# A nanobody at the surface of GadX

The target is the HTH-type transcriptional regulator GadX: MLEALVSVLDTAARRLAGNVPVDQRLWRLWENVDGDLAHDWTVAELARHACVSSEHLRRLCQRCHQSSPMDHVTELRMRRAGTLLRASSAKLESIAENIGYGSVYSFSVAFRRWSGVPPGAFRQGEARPTVKAPAPE

The starting nanobody, numbered sequentially along its chain, is: QVQLQESGGGLVQAGGSLRLSCAASGSSFRINRMGWYRQAPGKQRELVAVIAYDLANYADSVKGRFTISRDNAKNTVYLQMDSLRPEDTAVYYCNALTPFSSGQDYWGQGTQVTVSS

Predicted starting complex, target first:
Amino acid sequence: MLEALVSVLDTAARRLAGNVPVDQRLWRLWENVDGDLAHDWTVAELARHACVSSEHLRRLCQRCHQSSPMDHVTELRMRRAGTLLRASSAKLESIAENIGYGSVYSFSVAFRRWSGVPPGAFRQGEARPTVKAPAPE
Amino acid sequence: QVQLQESGGGLVQAGGSLRLSCAASGSSFRINRMGWYRQAPGKQRELVAVIAYDLANYADSVKGRFTISRDNAKNTVYLQMDSLRPEDTAVYYCNALTPFSSGQDYWGQGTQVTVSS
């Protein structure tokens, strides 16, 4: 409820500005996404927030980020996870949920791919590329 | 498709410093993660340092001596190597990963670092 209201207000403010450059609209989009990473984002929803077509959003993301819109959402999620791992003692389950991952396993696989190390090693600043993943507890 | 070019290797005395560079080219995709591996003669390739976004991780053997950094605008990663030891002698390889949906690991050809005692 509150998040939807904030999103509507942000969209209205941007339209009232009238001449905000598209790159600034994309920056505002990612602020909204960063404020609600656990949401099940889709290209259609992202495009609606940026007031462009899905095809136009794809081209903007390729030009500005050299990635797809959904890959950029994943990038934002992984950056948040890295920050939480370094700045807190939050449990992996809590981190996974806060960034929209349904399990510690799926989070750990994505994070290891993104960072090059498992979340536990990342928290300690270690680079142990061959730690075999045990069954999660 | 992605080409990685290492530079900055060479011969240095123990206690000295080197700075390695690796520039990525030929990619229409962002390079999400970059890192450095090394392989000494007769040994397996080992991870030295990796940087994802601006968060770095290091092998225990190089912590405090090596610093990885990245210039995202140039798709270039650096490895500042200080207080070098003979056991740091190896071929150093650059590694890069593209975004998840296109995800491939790419490797450079390597640059030799030799630390004499």
């Amino acid at each position: 409820m509150l998040e939807a209201l904030v999103s509507v207000l942000d969209t209205a403010a941007r339209r009232l500005a009238g001449n905000v450059p598209v790159d600034q609209r994309l920056w505002r989009l990612w602020e909204n996404v960063d404020g609600d990473l656990a949401h099940d984002w889709t290209v259609a929803e992202l495009a609606r927030h940026a007031c462009v077509s899905s095809e136009h959003l794809r081209r903007l993301c390729q030009r500005c980020h050299q990635s797809s819109p959904m890959d950029h959402v994943t990038e934002l999620r992984m950056r948040r996870a890295g920050t939480l791992l370094r700045a807190s003692s939050a449990k992996l389950e809590s981190i996974a949920e806060n960034i929209g991952y349904g399990s510690v396993y799926s989070f750990s696989v994505a994070f290891r791919r993104w960072s090059g190390v498992p979340p536990g090693a990342f928290r300690q600043g270690e680079a142990r590329p061959t730690v075999k993943a045990p069954a999660p507890e | 498709q992605v080409q990685l070019q290492e530079s900055g290797g060479g011969l240095v005395q123990a206690g000295g410093s080197l700075r390695l560079s690796c520039a990525a080219s030929g990619s229409s995709f962002r390079i999400n993660r970059m890192g450095w591996y090394r392989q000494a003669p007769g040994k397996q390739r080992e991870l030295v340092a990796v940087i994802a976004y601006d968060l770095a991780n290091y092998a225990d053997s190089v912590k405090g001596r090596f610093t990885i950094s990245r210039d995202n605008a140039k798709n270039t990663v650096y490895l500042q190597m200080d207080s070098l030891r003979p056991e740091d002698t190896a071929v150093y390889y650059c590694n890069a990963l593209t975004p998840f949906s296109s995800g491939q690991d790419y490797w450079g050809q390597g640059t030799q670092v030799t630390v004499s005692s």

All structures and binding effects here are computed predictions, not measurements.

## The CDR loops around target R113, W114 and Q62

With N32F, L55V and F100L, the binder's predicted hold on the target loosens sharply. In the baseline, CDR1 residue N32 grazes target E75 and W114, L55 in CDR2 lies against target G82 and F122, and F100 in CDR3 nestles among target T74, M78, A110, R113 and W114. Shortening two hydrophobic side chains may cost packing, but the mutant has no reliable pose and no change can be singled out.

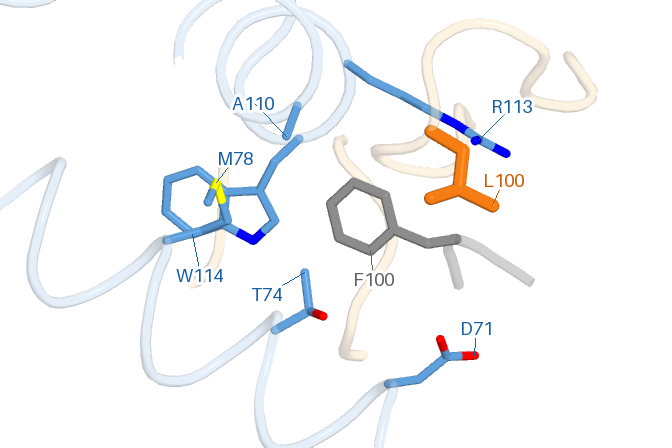
F100L is overlaid on the baseline pose near target T74, M78 and W114, with the old side chain gray, the new one orange and target residues blue. Here and below, any dashes link polar atoms that lie close in one sampled model; only those that persist from model to model count as bonds in the text.

As for G103I, the binder is predicted to bind far worse, and its placement becomes uncertain. The backbone of this CDR3 glycine hydrogen-bonds to target R113. A branched side chain may crowd that approach or forbid a conformation open to glycine.

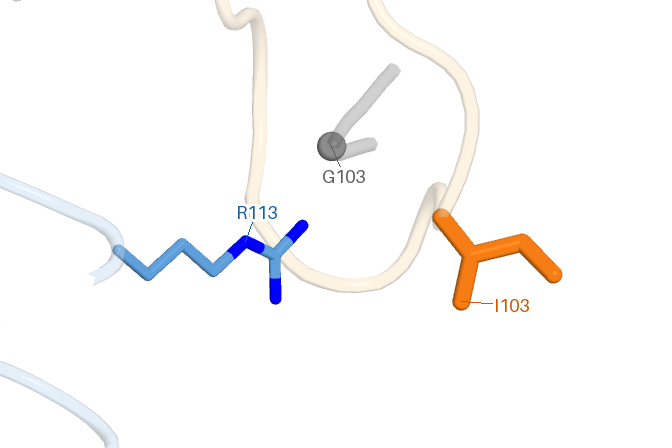
G103I is overlaid on the baseline pose beside target R113.

Pairing S28Y in CDR1 with G103Q in CDR3 is expected to disfavor binding strongly. Both original residues are small and hydrogen-bond through their backbones, S28 to target Q62 and G103 to target R113. Added bulk could disturb either bond, though no dependable pose shows how.

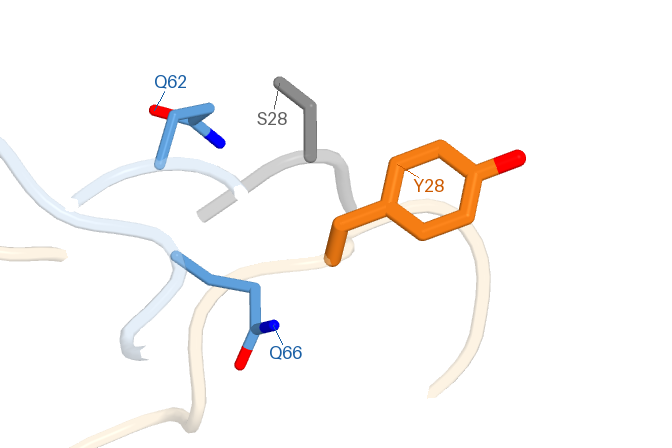
S28Y is overlaid on the baseline pose near target Q62 and Q66.

The CDR2 pair A52F and N57K appears highly detrimental to predicted binding and leaves the pose unresolved. A52 sits against target W114 and S115, where a ring may not fit. N57 hydrogen-bonds to target R86 and the E126 backbone, so lysine would bring a positive charge near an arginine.

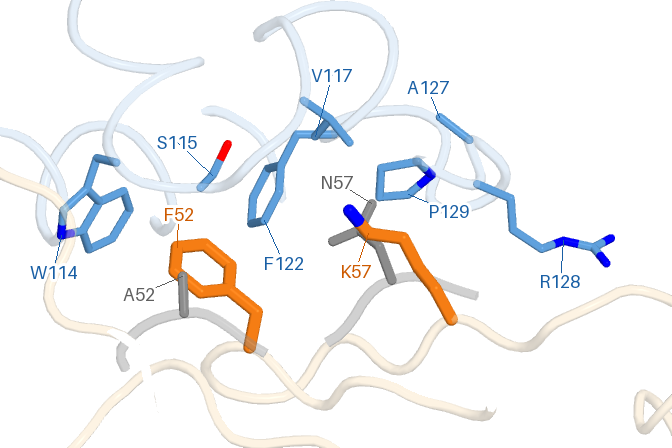
A52F and N57K are shown with target W114, S115, F122 and A127.

What S28F produces is much weaker predicted binding, with no trustworthy pose. Phenylalanine could in principle keep the backbone bond to target Q62, so the ring itself is probably the difficulty, as it may also be in S28Y.

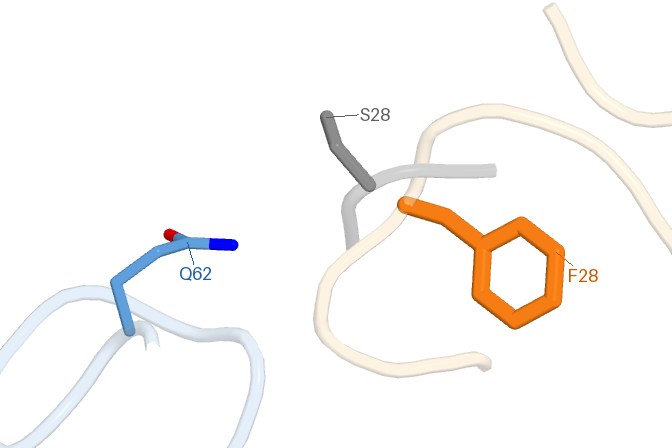
S28F is overlaid on the baseline pose beside target Q62.

With R30S, the modelled hold loosens greatly and the binder finds no settled position. R30 in CDR1 pairs its backbone with that of target Q66, rests against target Q66 and E75, and hydrogen-bonds to target H72. Serine lacks that reach, which seems to outweigh any relief of repulsion from nearby target R79.

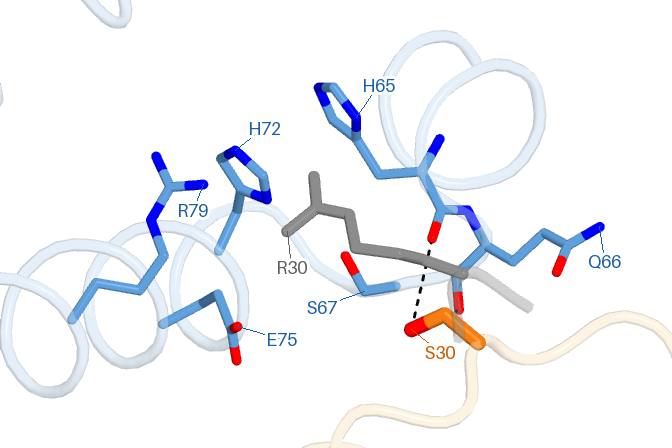
R30S is shown with target Q66, H72, E75 and R79.

## Target R113 to G116 and the flanking contacts

As for R33Q, A52P and Y53L together, the binder ends up with far worse predicted binding. R33 in CDR1 hydrogen-bonds to the target's R113 backbone and lies along its S115 and G116. In CDR2, A52 and Y53 both touch target W114, and Y53 also meets target R79. A shorter donor or a rigid proline could upset this cluster, but no clear pose emerges to distinguish them.

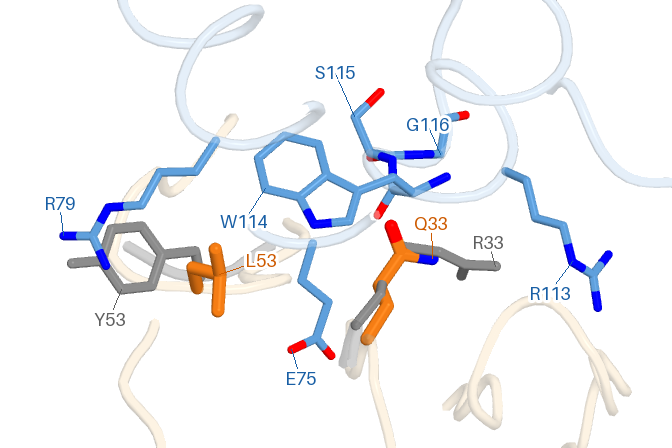
R33Q and Y53L are shown with target R79 and R113 to G116.

Combining R33H in CDR1 with S101Q in CDR3 heavily disfavors modelled binding, leaving the arrangement uncertain. Histidine may fall short of the target backbone that R33 reaches. Glutamine is longer than S101, which hydrogen-bonds to target D71 through both backbone and side chain.

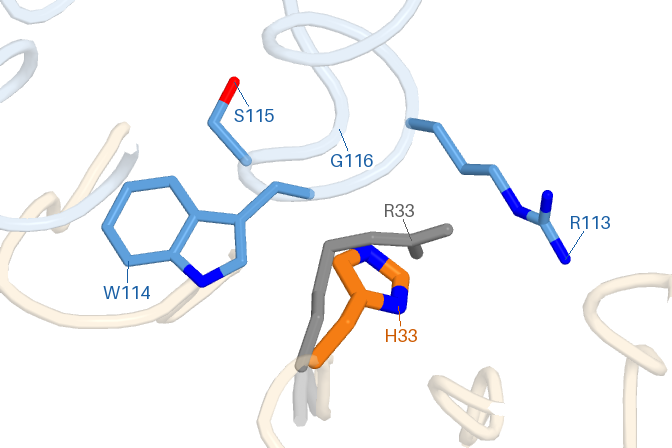
R33H is overlaid on the baseline pose beside target R113 to G116.

F29W with S101L appears very harmful to predicted binding. F29 in CDR1 only brushes target Q62 and Q66, while leucine at 101 would replace a hydroxyl with hydrocarbon beside the charged target D71. Both changes add bulk, and without a credible pose their effects remain entangled.

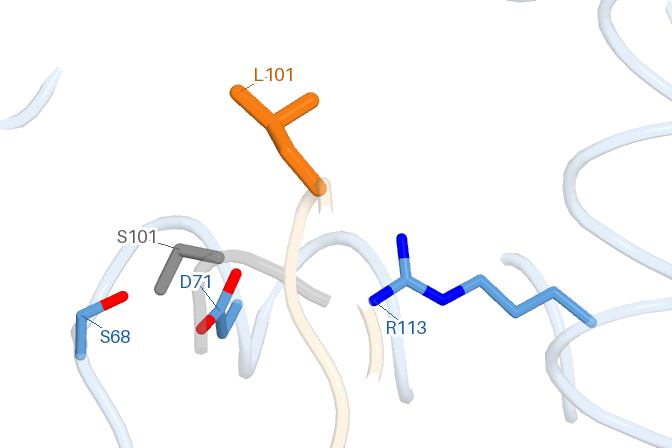
S101L is overlaid on the baseline pose near target D71 and R113.

What A52V produces is weaker computed binding. Valine still touches target W114 and S115, yet the backbone bonds from binder S28 to target Q62 and from binder R30 to target Q66 disappear, as does the contact of binder P99 with target D71. The extra methyl groups seem to wedge the partners apart, suggesting a tight space that fits the results for A52F and A52P too.

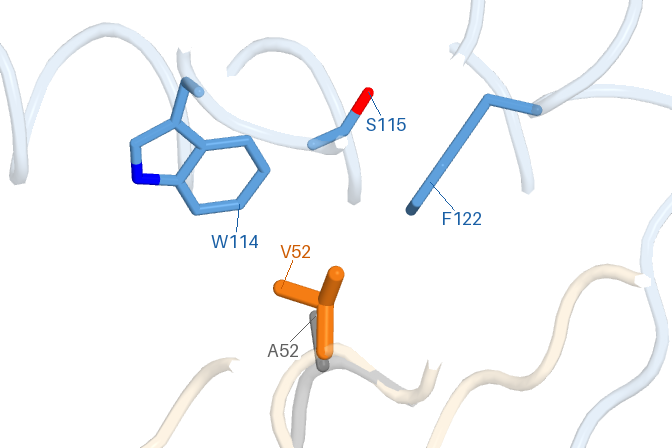
A52V is shown near target W114, S115 and F122, with the baseline binder overlaid on the mutant's pose.

## CDR2 and the target's G125 loop

With F29L and Y58F, the predicted hold loosens markedly. L29 skims target Q62 and Q66 as F29 does. In CDR2, Y58 pairs its backbone with target G125 and A127, whereas F58 keeps only the A127 link. The pose shifts, and binder F100 leaves target M78. The contacts do not explain why such conservative changes move the binder.

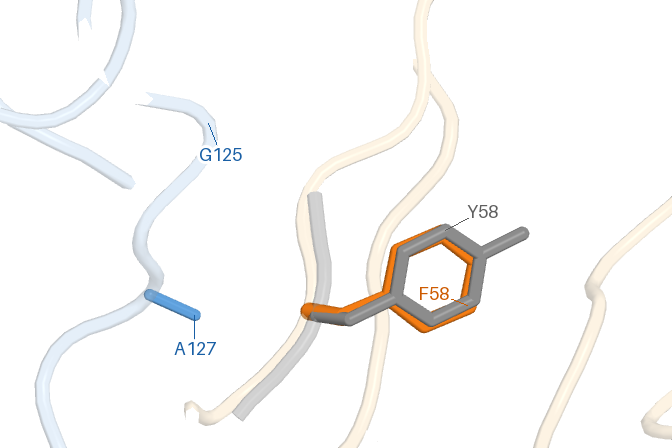
Y58F is shown with target G125 and A127.

As for R33N, N57S and G103K, the binder is expected to bind much worse and cannot be placed reliably. Shorter side chains at 33 and 57 may miss the target's R113 backbone and R86, respectively. Lysine at 103 adds bulk and positive charge beside target R113. Any of these could be responsible.

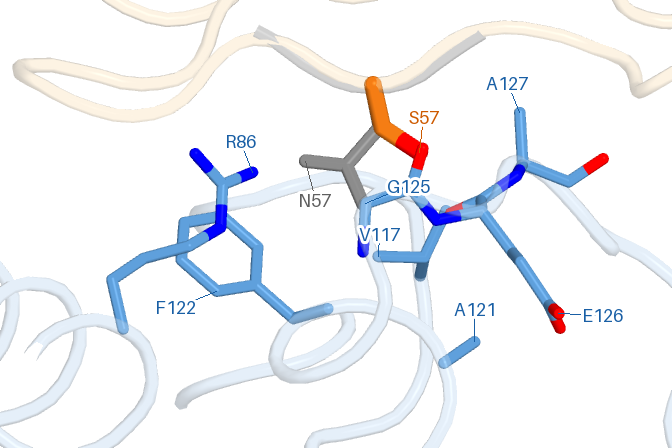
N57S is overlaid on the baseline pose near target R86, F122, G125 and E126.

The set F29Y, Y53L and Y58Q, spanning CDR1 and CDR2, strongly disfavors predicted binding. It adds a hydroxyl near target Q62 and Q66, and removes rings at 53, beside target R79 and W114, and at 58, beside the target's G125 loop. The pose is too uncertain to reveal a cause.

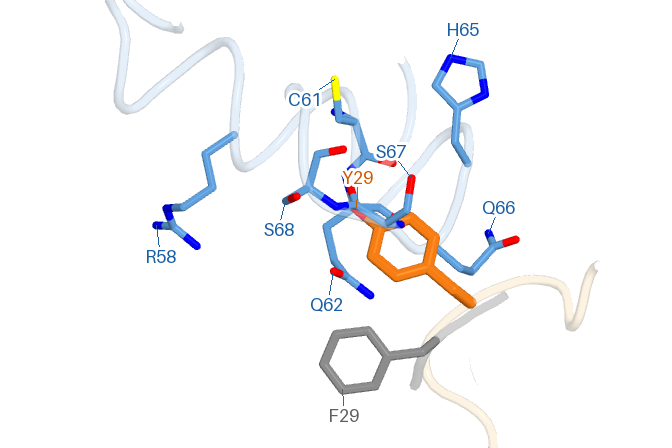
F29Y is overlaid on the baseline pose near target Q62, H65 and Q66.

D54E, N57T and S101G together appear beneficial to predicted binding, and this mutant becomes the baseline. Position 54 in CDR2 has no lasting target contact before or after. T57 keeps the hydrogen bond to target R86 and the contact with G125, and meets V117 in place of F122 and E126. Its methyl group plausibly suits that valine. G101 gives up the bonds to target D71 and only grazes R113, while binder P99 leaves target D71 and binder F100 leaves target T74 and M78. Those CDR3 contacts thus seem dispensable here, though no single change can claim the gain.

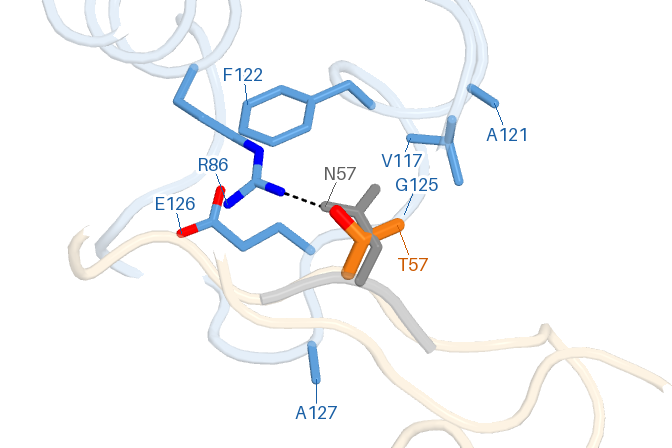
N57T is shown with target R86, V117, F122 and G125.

## The helix face around target R79 and its surroundings

What L55F produces is tighter predicted binding, and it is carried into the baseline. This CDR2 position keeps its contacts with target G82 and F122 and now also reaches target T83, R86 and W114. The ring probably fills the hollow left by the target's glycine, among aromatic neighbors. The shorter valine of the first mutant would presumably fill less of it.

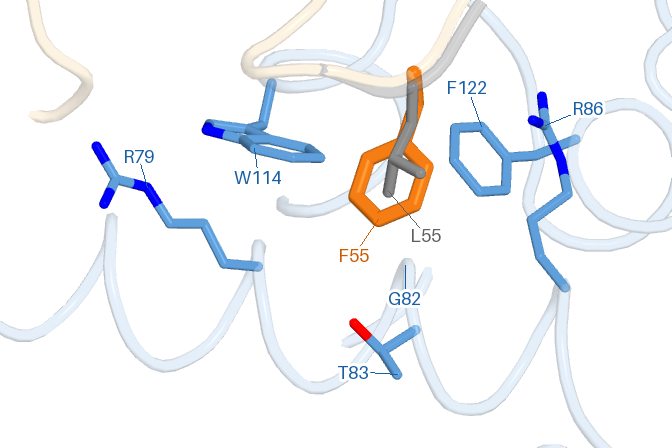
L55F is shown with target G82, T83, R86, W114 and F122.

With S28T and F29Y, the predicted hold is essentially unchanged, so neither is kept. T28 preserves the backbone bond to target Q62, and Y29 touches target Q62 and Q66 as lightly as F29. Position 28 apparently tolerates a small residue, and F29Y is unlikely to explain by itself the loss in the earlier mutant containing it.

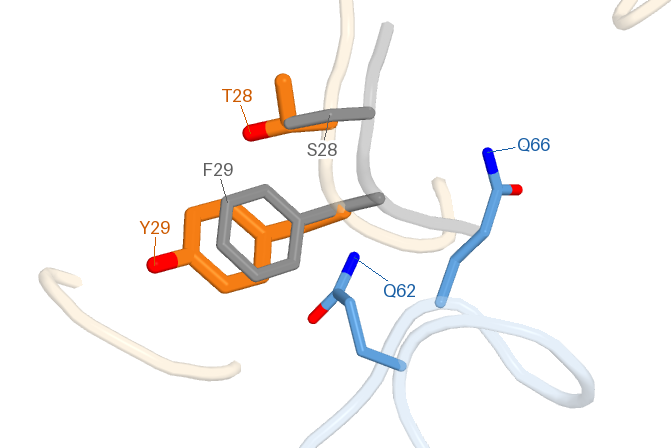
S28T and F29Y are shown with target Q62 and Q66.

As for Y53A and P99L, the binder ends up binding better in prediction, and both join the baseline. A53 still touches target R79 and W114, so those contacts need no ring. In CDR3, P99 touches target D71 in the preceding baseline, while L99 reaches both D71 and T74. Binder R33 also gains contact with target W114. A smaller residue at 53 may permit a closer fit while leucine adds surface, but their contributions are not separated.

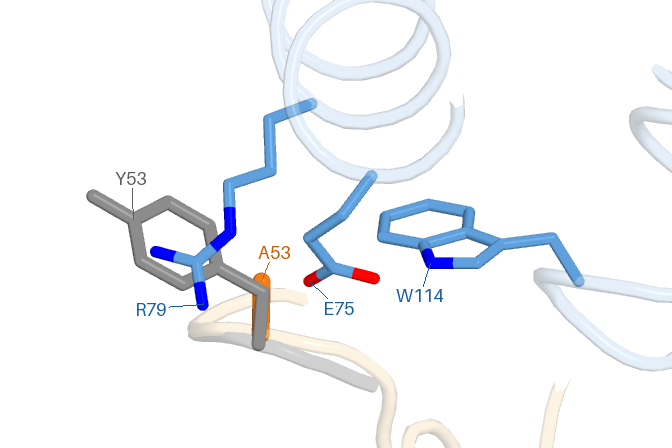
Y53A is shown with target E75, R79 and W114.

## The whole interface

The best design carries Y53A, D54E, L55F, N57T, P99L and S101G. It has a confidently modelled interface and is predicted to bind far better than the starting nanobody.

Its sequence is: QVQLQESGGGLVQAGGSLRLSCAASGSSFRINRMGWYRQAPGKQRELVAVIAAEFATYADSVKGRFTISRDNAKNTVYLQMDSLRPEDTAVYYCNALTLFGSGQDYWGQGTQVTVSS

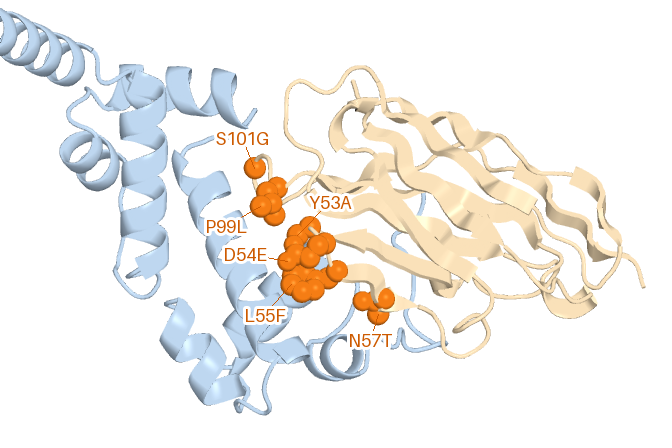
The final complex shows the target in pale blue, the binder in pale orange and the side chains that differ from the start as orange spheres.

The predictions favor a binder that closely surrounds target W114, with R33 reaching the neighboring target backbone, alanine at 52 and phenylalanine at 55. The phenylalanine is the only gain traced to a single change. Threonine at 57, bonded to target R86, alanine at 53, leucine at 99 and glycine at 101 are supported only in combination.

Around this center, they favor keeping the binder's hydrogen-bonding positions: a small residue at 28 for target Q62, a long arginine at 30 for target Q66 and H72, glycine at 103 for target R113, and probably tyrosine at 58 for target G125 and A127. The clearest things to avoid are a ring at 28, a short side chain at 30 and added bulk at 52 or 103. Replacing R33 or enlarging residue 101 also looks unfavorable, although those changes are seen only alongside others.